# Interface requirements of a minibinder against bacterial E2 family protein E

The target is E2 family protein E, a bacterial protein, of which the sequence used here may represent a single domain.

Target sequence: MNARIEAELGLLRLHYDEAEYVHTGGLHWFRVGPLRTPENWSPDAIPAVFSVTEGHPGAVPYGFYVPADLTFNGKPPSEHPAPHQPPFAGKWRFLSWQAVGWRPTADISTGSNLWGWVRSFVQRLREGQ

Starting minibinder, 91 residues: SVGYATPYEYLESNPEARELAERASFAILRAQLNGGEPALPPRVRRALRRVRRAGRRFKRSLREDGPDSPRTRRLARRFLRAARRFLRALQ

The two are predicted to dock like this:
Amino acid sequence: MNARIEAELGLLRLHYDEAEYVHTGGLHWFRVGPLRTPENWSPDAIPAVFSVTEGHPGAVPYGFYVPADLTFNGKPPSEHPAPHQPPFAGKWRFLSWQAVGWRPTADISTGSNLWGWVRSFVQRLREGQ
Amino acid sequence: SVGYATPYEYLESNPEARELAERASFAILRAQLNGGEPALPPRVRRALRRVRRAGRRFKRSLREDGPDSPRTRRLARRFLRAARRFLRALQ
């Protein structure tokens, strides 16, 4: 685990009760939670999974995984084909989501980071589908 | 309706409180990466322990009592006060 990924994991662990990390298949995998879901989503608290490449923080994060049983008004959200299989137990649905204004710096506190990325997931859910 | 999973999410509707909690979290992270509590001056170490304890109590109350509980609101204020003292101790 490189120094930036160590800092990212440490930051996530300060803010989420669950923050698991696996380095496999050339990817840095994170499982974080619980995340509270917006009104009309069920269940009301979920884990989320995402990965970043070895180019992190330079490479822009894309998409995240939610539990396959997550629904909005009783219907599953639209999903994109999953690019990879998460290394965490459970069934996962991939949601497209692109970091907007991804501006990382060498200092995790002065630029974009994975805590900010995870905080953006609720916005994806608020947009529906 | 679901409340908040974390102290930060709870504080998000109060920009000053959110910003303070965010600054404290980065200062805590920096301390952890640079050798943890043993590497800190005694005054800073005590302040860090206090903000960590206040954060745990606040987080527990959010989970057990909900965001609208008087106890949760009291613990939020105590957490923010501890965070401010910790940041001052670092100066």

The site is largely helical. Target residues A7, G10, L11, L14, I108 and W115 offer a nonpolar surface, accompanied by the polar or charged H15, Y16, D17, R36 and R119. The starting binder lays its second helix across this surface, while its first helix meets target Y16, R36, W115 and R119 and its third forms salt bridges with target D17.

All structures and effects on binding are computed predictions, not measurements. Each mutant is made from, and compared with, the best design so far, termed the incumbent. Replacements always refer to the binder.

1. E9A + F26W is predicted to impair binding severely. In the incumbent, binder E9 only grazes target Y16, whereas F26, in helix 2, rests against target L11, S109 and W115. The mutant cannot be placed reliably on the target. An indole may be too large for the space the phenyl ring occupies, although the two replacements are not separated.

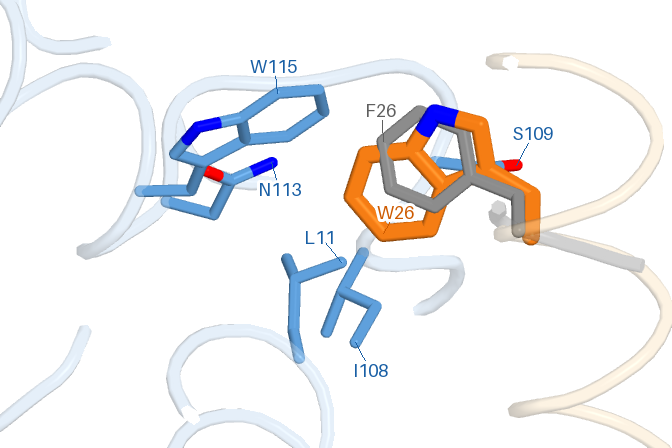
F26W beside target L11, I108, S109 and W115, with the old side chain in gray, the new one in orange and target residues in blue. Here and below, any dashes link polar atoms that lie close in one sampled model; the text follows the consensus of the predictions, so the two can differ.

2. E9D + I28R + L29V gives a probable large impairment in modelled binding. Binder I28 ordinarily covers target L14, and L29 lies against target G10, L11 and I108. No dependable pose emerges. Introducing a charge and shortening a leucine plausibly spoil this nonpolar face, while shortening the peripheral binder E9 seems less consequential.

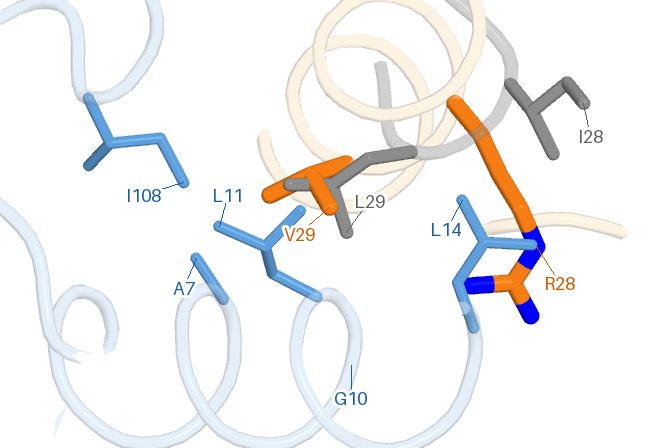
L29V and I28R with target A7, G10, L11, L14 and I108.

3. V2A + S25K + L33F is flagged by the prediction as probably far looser than the incumbent. Binder V2 has no stable contact, but S25 hydrogen-bonds to target H15 and L33 sits against target E6 and A7. The mutant's placement is uncertain. Either the long, charged lysine or the rigid phenyl ring could keep helix 2 from seating.

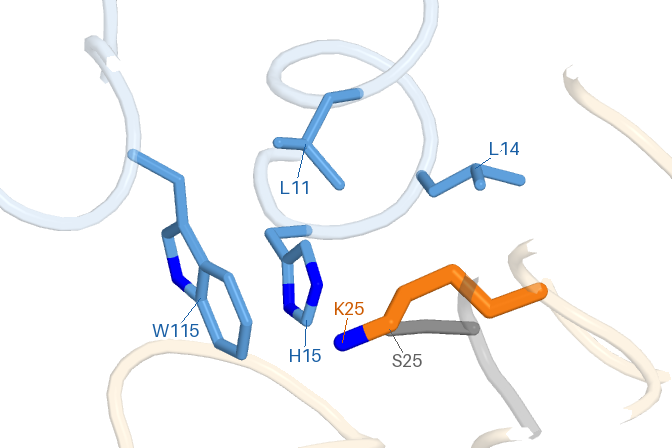
S25K among target L11, L14, H15 and W115.

4. With T6E + A39S + K59R, the complex is predicted to form less readily. Binder E6 retains the threonine's packing against target Y16, adding a hydrogen bond to it and a salt bridge with target R119. Binder R59 preserves the salt bridge to target D17 and also bonds to the backbone of target L14, while loop position 39 stays out of contact. These apparent gains do not explain the decline.

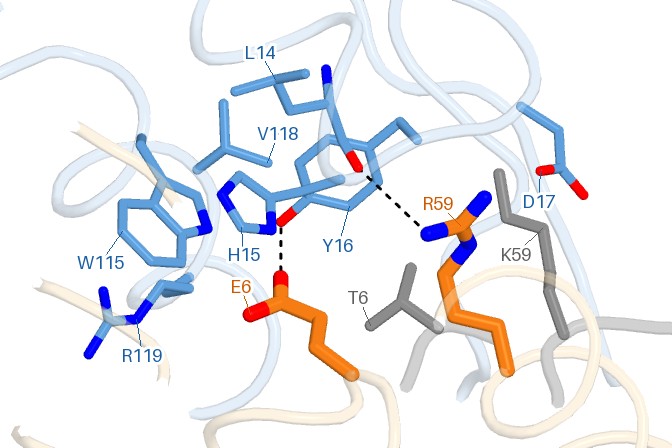
T6E and K59R with target L14, Y16, D17 and R119.

5. The computed effect of T6E + F26W on binding is strongly detrimental. The incumbent's T6 contacts target Y16 and its F26 contacts target L11, S109 and W115, but the mutant has no trustworthy pose. Both mutants carrying F26W behave this way, which strengthens the suspicion that tryptophan fits poorly here.

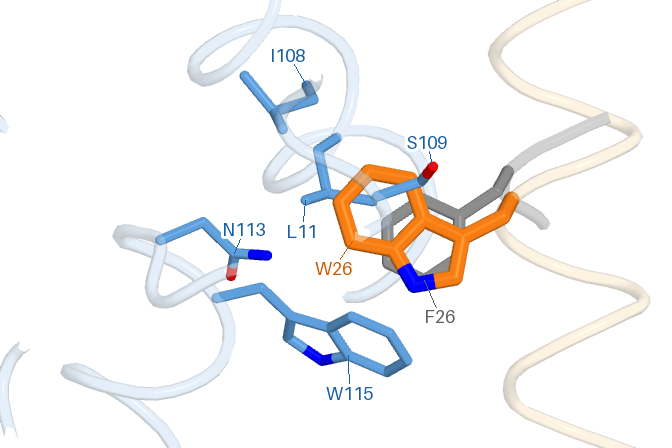
F26W against target L11, I108, S109, N113 and W115.

6. A5L + F26H appears, in the model, to impair binding greatly. Binder A5, which lies against target R36, grows larger, and the ring at position 26 becomes smaller and polar. No convincing complex results. Histidine would be a poor partner for nonpolar target L11 and W115, though crowding at binder position 5 may also contribute.

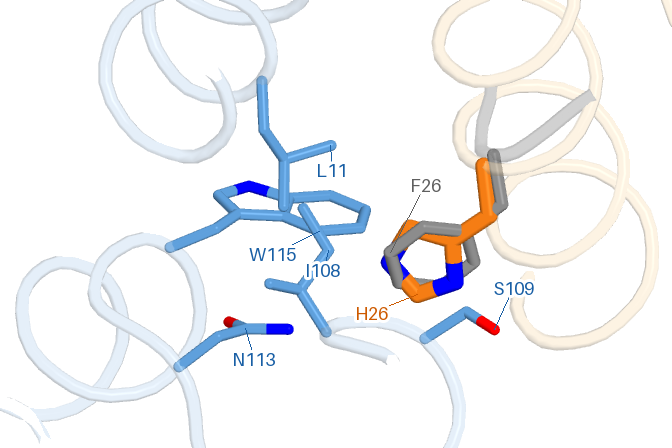
F26H near target L11, S109 and W115.

7. T6D + V51L yields a probable improvement in predicted binding and becomes the incumbent. Binder D6 gives up the threonine's packing on target Y16 and only brushes target R119, while binder E9 gains a salt bridge with target R126. Position 51, in helix 3, has no steady contact before or after. A short acidic side chain may suit the nearby target arginines, but an internal effect of L51 cannot be excluded.

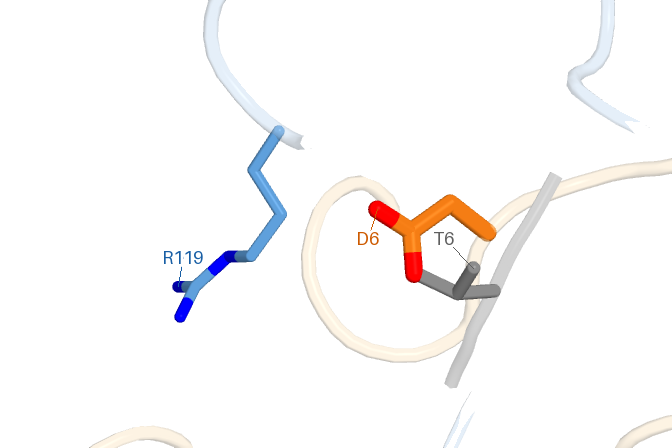
T6D near target R119, with the earlier binder superposed on the mutant's pose.

8. S25L + R57E is expected to bind far more loosely than the incumbent. Binder S25 hydrogen-bonds to target H15 and touches target W115; leucine trades that bond for packing against target L11, L14, H15 and W115. Binder L29 meanwhile loses target I108, and position 57 remains outside the interface. In this background the added bulk may disturb neighbouring packing, or the charge reversal may act indirectly.

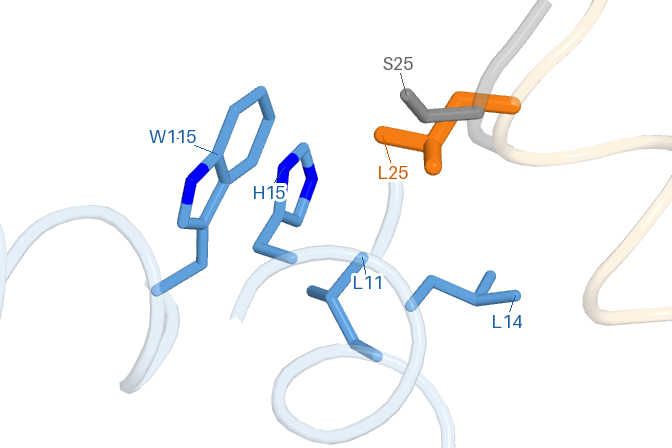
S25L with target L11, L14, H15 and W115.

9. Upon Y4W + A21I + S25L, the modelled complex forms much less readily. In the incumbent, Y4 just reaches target R36, A21 has no regular partner, and S25 engages target H15 and W115. All three side chains grow, and the mutant finds no reliable placement. S25L is shared with the preceding mutant, suggesting that this incumbent accommodates it poorly, although neither case isolates it.

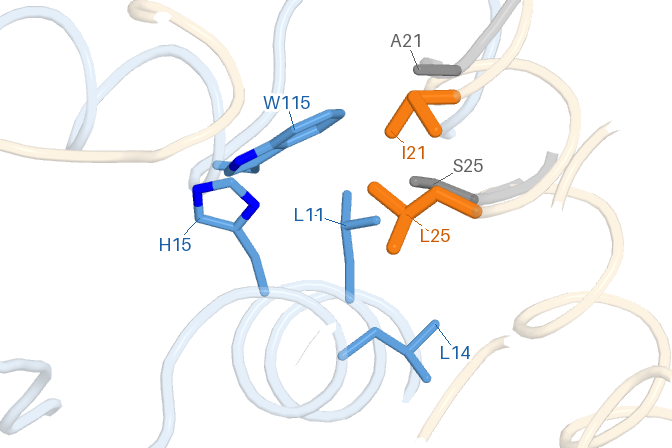
S25L and A21I beside target L11, L14, H15 and W115.

10. The predicted effect of Y4W + P7I + L90V is highly unfavorable. The pose shifts, and binder position 4 moves from the edge of target R36 onto target H15. Binder A5 leaves R36 for target Y16 and a backbone hydrogen bond with H15. Binder E9 loses its salt bridge to target R126, and binder S25 its contact with target W115. Positions 7 and 90 make no lasting contact, so any cost there is presumably structural.

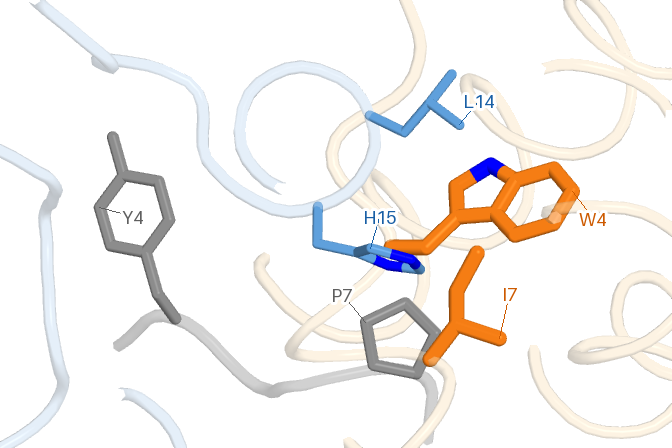
Y4W and P7I with target L14 and H15, the earlier binder overlaid on the mutant's pose.

11. F26L + I28V + L29M is predicted to weaken binding sharply. The original helix 2 residues together cover target G10, L11, L14, I108, S109 and W115, and no credible pose survives their replacement. Since all three new residues are nonpolar, hydrophobicity alone seems insufficient, and side-chain shape probably matters.

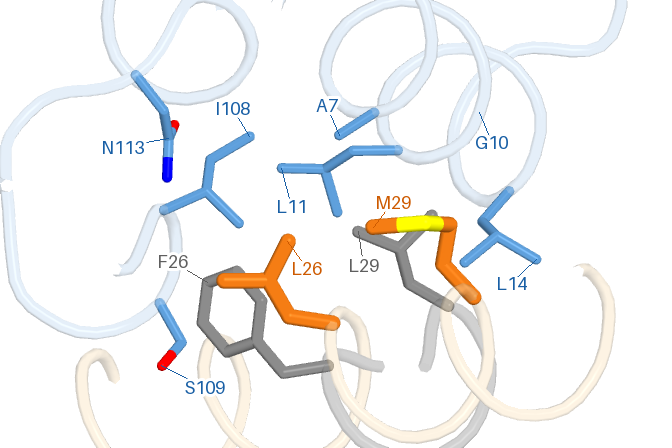
F26L and L29M among target G10, L11, L14, I108 and S109.

12. Y4W + A21I + P38A gives a probable improvement in computed binding and is carried forward. Binder position 4 now grazes target R126 instead of R36, I21 makes a new, light contact with target H15 and W115, and position 38 stays clear. In the shifted pose, binder Y8 packs against target R119, binder E12 forms a salt bridge with the same arginine, and binder L29 reaches target A7, although F26 loses target W115. The benefit may therefore come from repositioning. Mutant 9 differs only in carrying S25L instead of P38A, so its decline cannot be blamed on the shared pair alone.

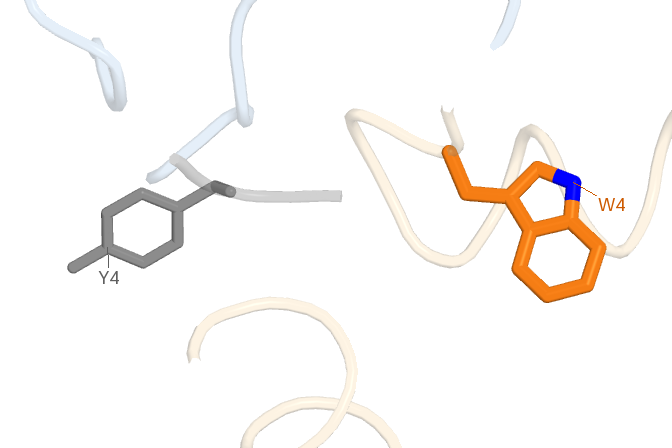
Y4W, with the earlier binder laid onto the mutant's pose and no target residue near enough to draw.

13. L11V + S25L + N34A is flagged by the prediction as probably tighter than the incumbent, which it succeeds. Binder position 11 loses a faint contact with target W115, and position 34 remains unengaged. Binder L25 gives up the serine's hydrogen bond to target H15 and nestles against target L11, L14 and W115. The pose shifts again, with binder S1 bonding to the backbone of target R13, and binder V2 both packing against target L14 and pairing with its backbone. The salt bridges from binder E9, E12 and E22 disappear. Given mutants 8 and 9, the value of leucine at position 25 seems to depend on the surrounding sequence and pose.

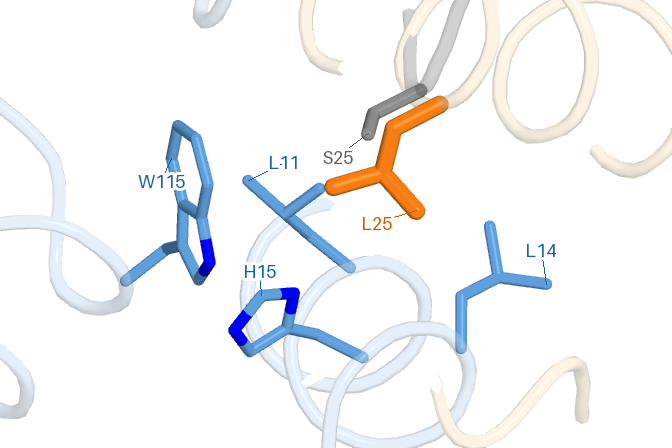
S25L amid target L11, L14, H15 and W115.

14. With G3A + W4Y + F26M, the complex is expected to form far less readily. The incumbent's G3 and W4 pair with the backbones of target L14 and H15, respectively, and its F26 again contacts target L11, S109 and W115. The mutant cannot be positioned with confidence. Alanine may restrict a backbone conformation open to glycine, and methionine lacks the flat face of phenylalanine.

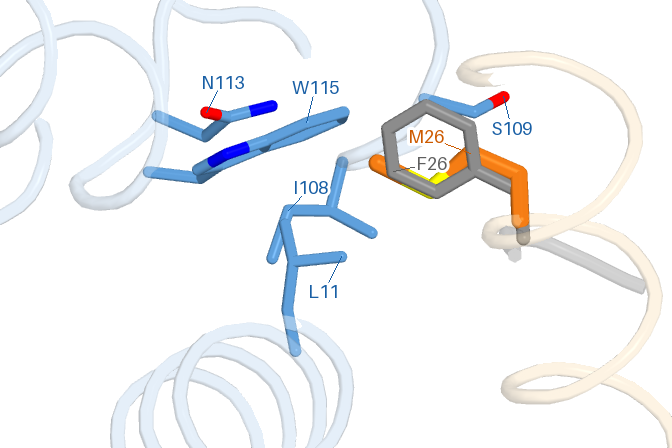
F26M with target L11, I108, S109 and W115.

15. The modelled effect of A5M + D6E + L33F on binding is severely detrimental. Binder A5 sits against target H15 and Y16, with a backbone bond to H15; D6 now forms a salt bridge with target R36; and L33 covers target E6 and A7. Enlarging all three leaves no dependable pose, perhaps through crowding. L33F also features in mutant 3, but is isolated in neither.

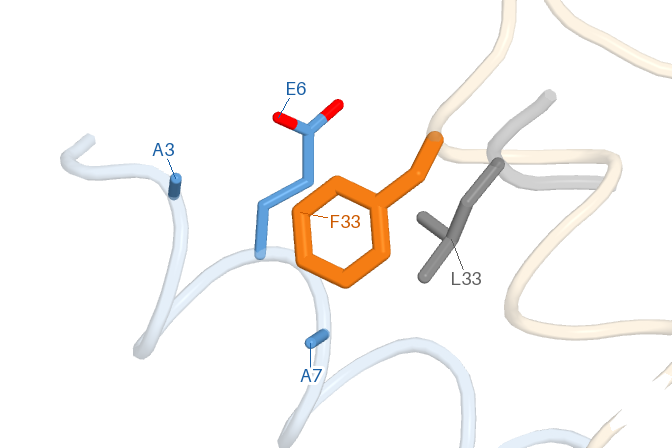
L33F beside target A3, E6 and A7.

16. G3W + I28L appears to impair predicted binding greatly. Binder L28 contacts target L14 as isoleucine does. Binder W3, however, barely reaches L14 and lacks the glycine's backbone bond, while binder S1 and V2 lose their hold on target R13 and L14. Losses concentrated at the N-terminus point toward the bulky tryptophan, without clearing I28L.

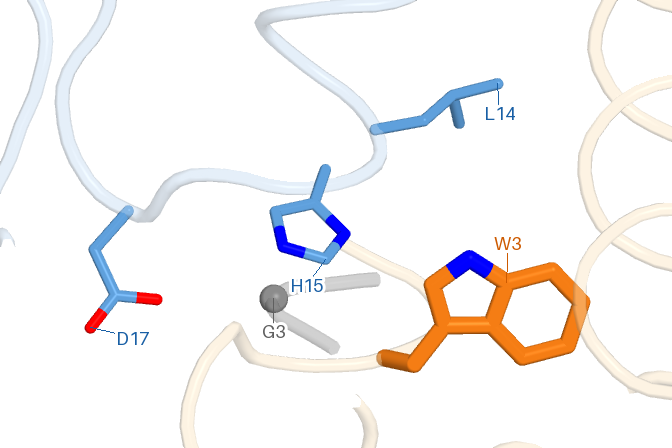
G3W near target L14, H15 and D17.

17. W4Y + A5V brings a probable large impairment in computed binding. Both positions lose their backbone bonds to target H15 as the pose shifts. Binder Y4 instead lies against target P34, R36 and A45, with a backbone hydrogen bond to target D44, and V5 merely skims target R36. Binder Y8 gains a bond to the backbone of target L14, but S1 and V2 lose their contacts with target R13 and L14. The new interactions seem a poor substitute for the backbone pairing, which branched valine may obstruct.

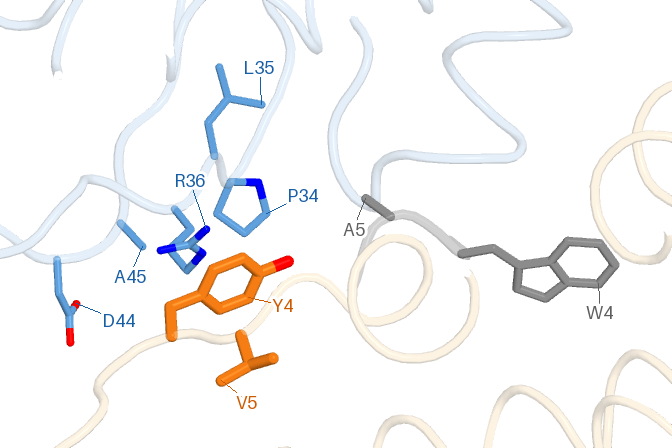
W4Y and A5V with target P34, R36, D44 and A45, the earlier binder superposed on the mutant's pose.

18. L25G + L33V is predicted to bind much more loosely than the incumbent. Glycine removes the side chain that meets target L11, L14 and W115, and valine shortens the reach toward target E6 and A7. No reliable complex is obtained. Both residues also favor helices less than leucine does, so lost packing and a less stable helix 2 are each plausible causes.

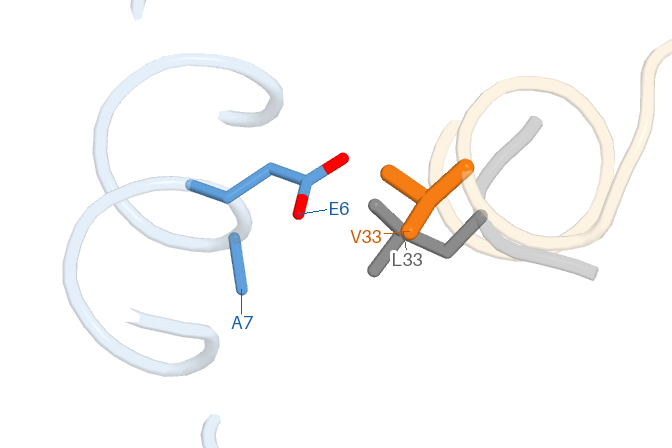
L33V with target E6 and A7.

The best design overall is mutant 13, which carries Y4W + T6D + L11V + A21I + S25L + N34A + P38A + V51L. It is predicted to bind far better than the starting design, and its interface is modelled with confidence.

Final sequence: SVGWADPYEYVESNPEARELIERALFAILRAQLAGGEAALPPRVRRALRRLRRAGRRFKRSLREDGPDSPRTRRLARRFLRAARRFLRALQ

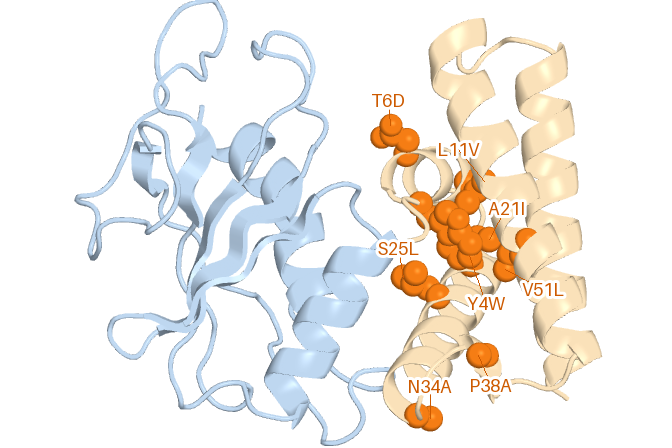
The final complex, with the target in pale blue, the binder in pale orange and side chains that differ from the start as orange spheres.

The predictions favor a binder whose second helix presents a closely fitted nonpolar face. Binder F26 meets target L11, S109 and W115; I28, L29 and Q32 gather around target L14, with L29 also covering target G10 and L11; and L33 lies against target E6 and A7. Leucine at binder position 25 extends this face, although it accompanies an improvement in only one background. Every mutant altering binder position 26, 28, 29 or 33 fares far worse, always alongside other replacements, so the phenyl ring and the existing aliphatic shapes are the safest choices.

The favored design also runs its N-terminus along the backbone of target R13 to H15, with small residues, G3 and A5, flanking W4. Binder Y8 supplies an aromatic contact with target H15, W115 and R119, and binder E22 leans on W115. At the margins, the acidic D6 and basic K59 of the binder complement target R36 and D17. The predictions argue against bulk at binder positions 3 and 5, against charge within the nonpolar face, and against adding salt bridges for their own sake, since a design can gain one and decline, or shed several and improve.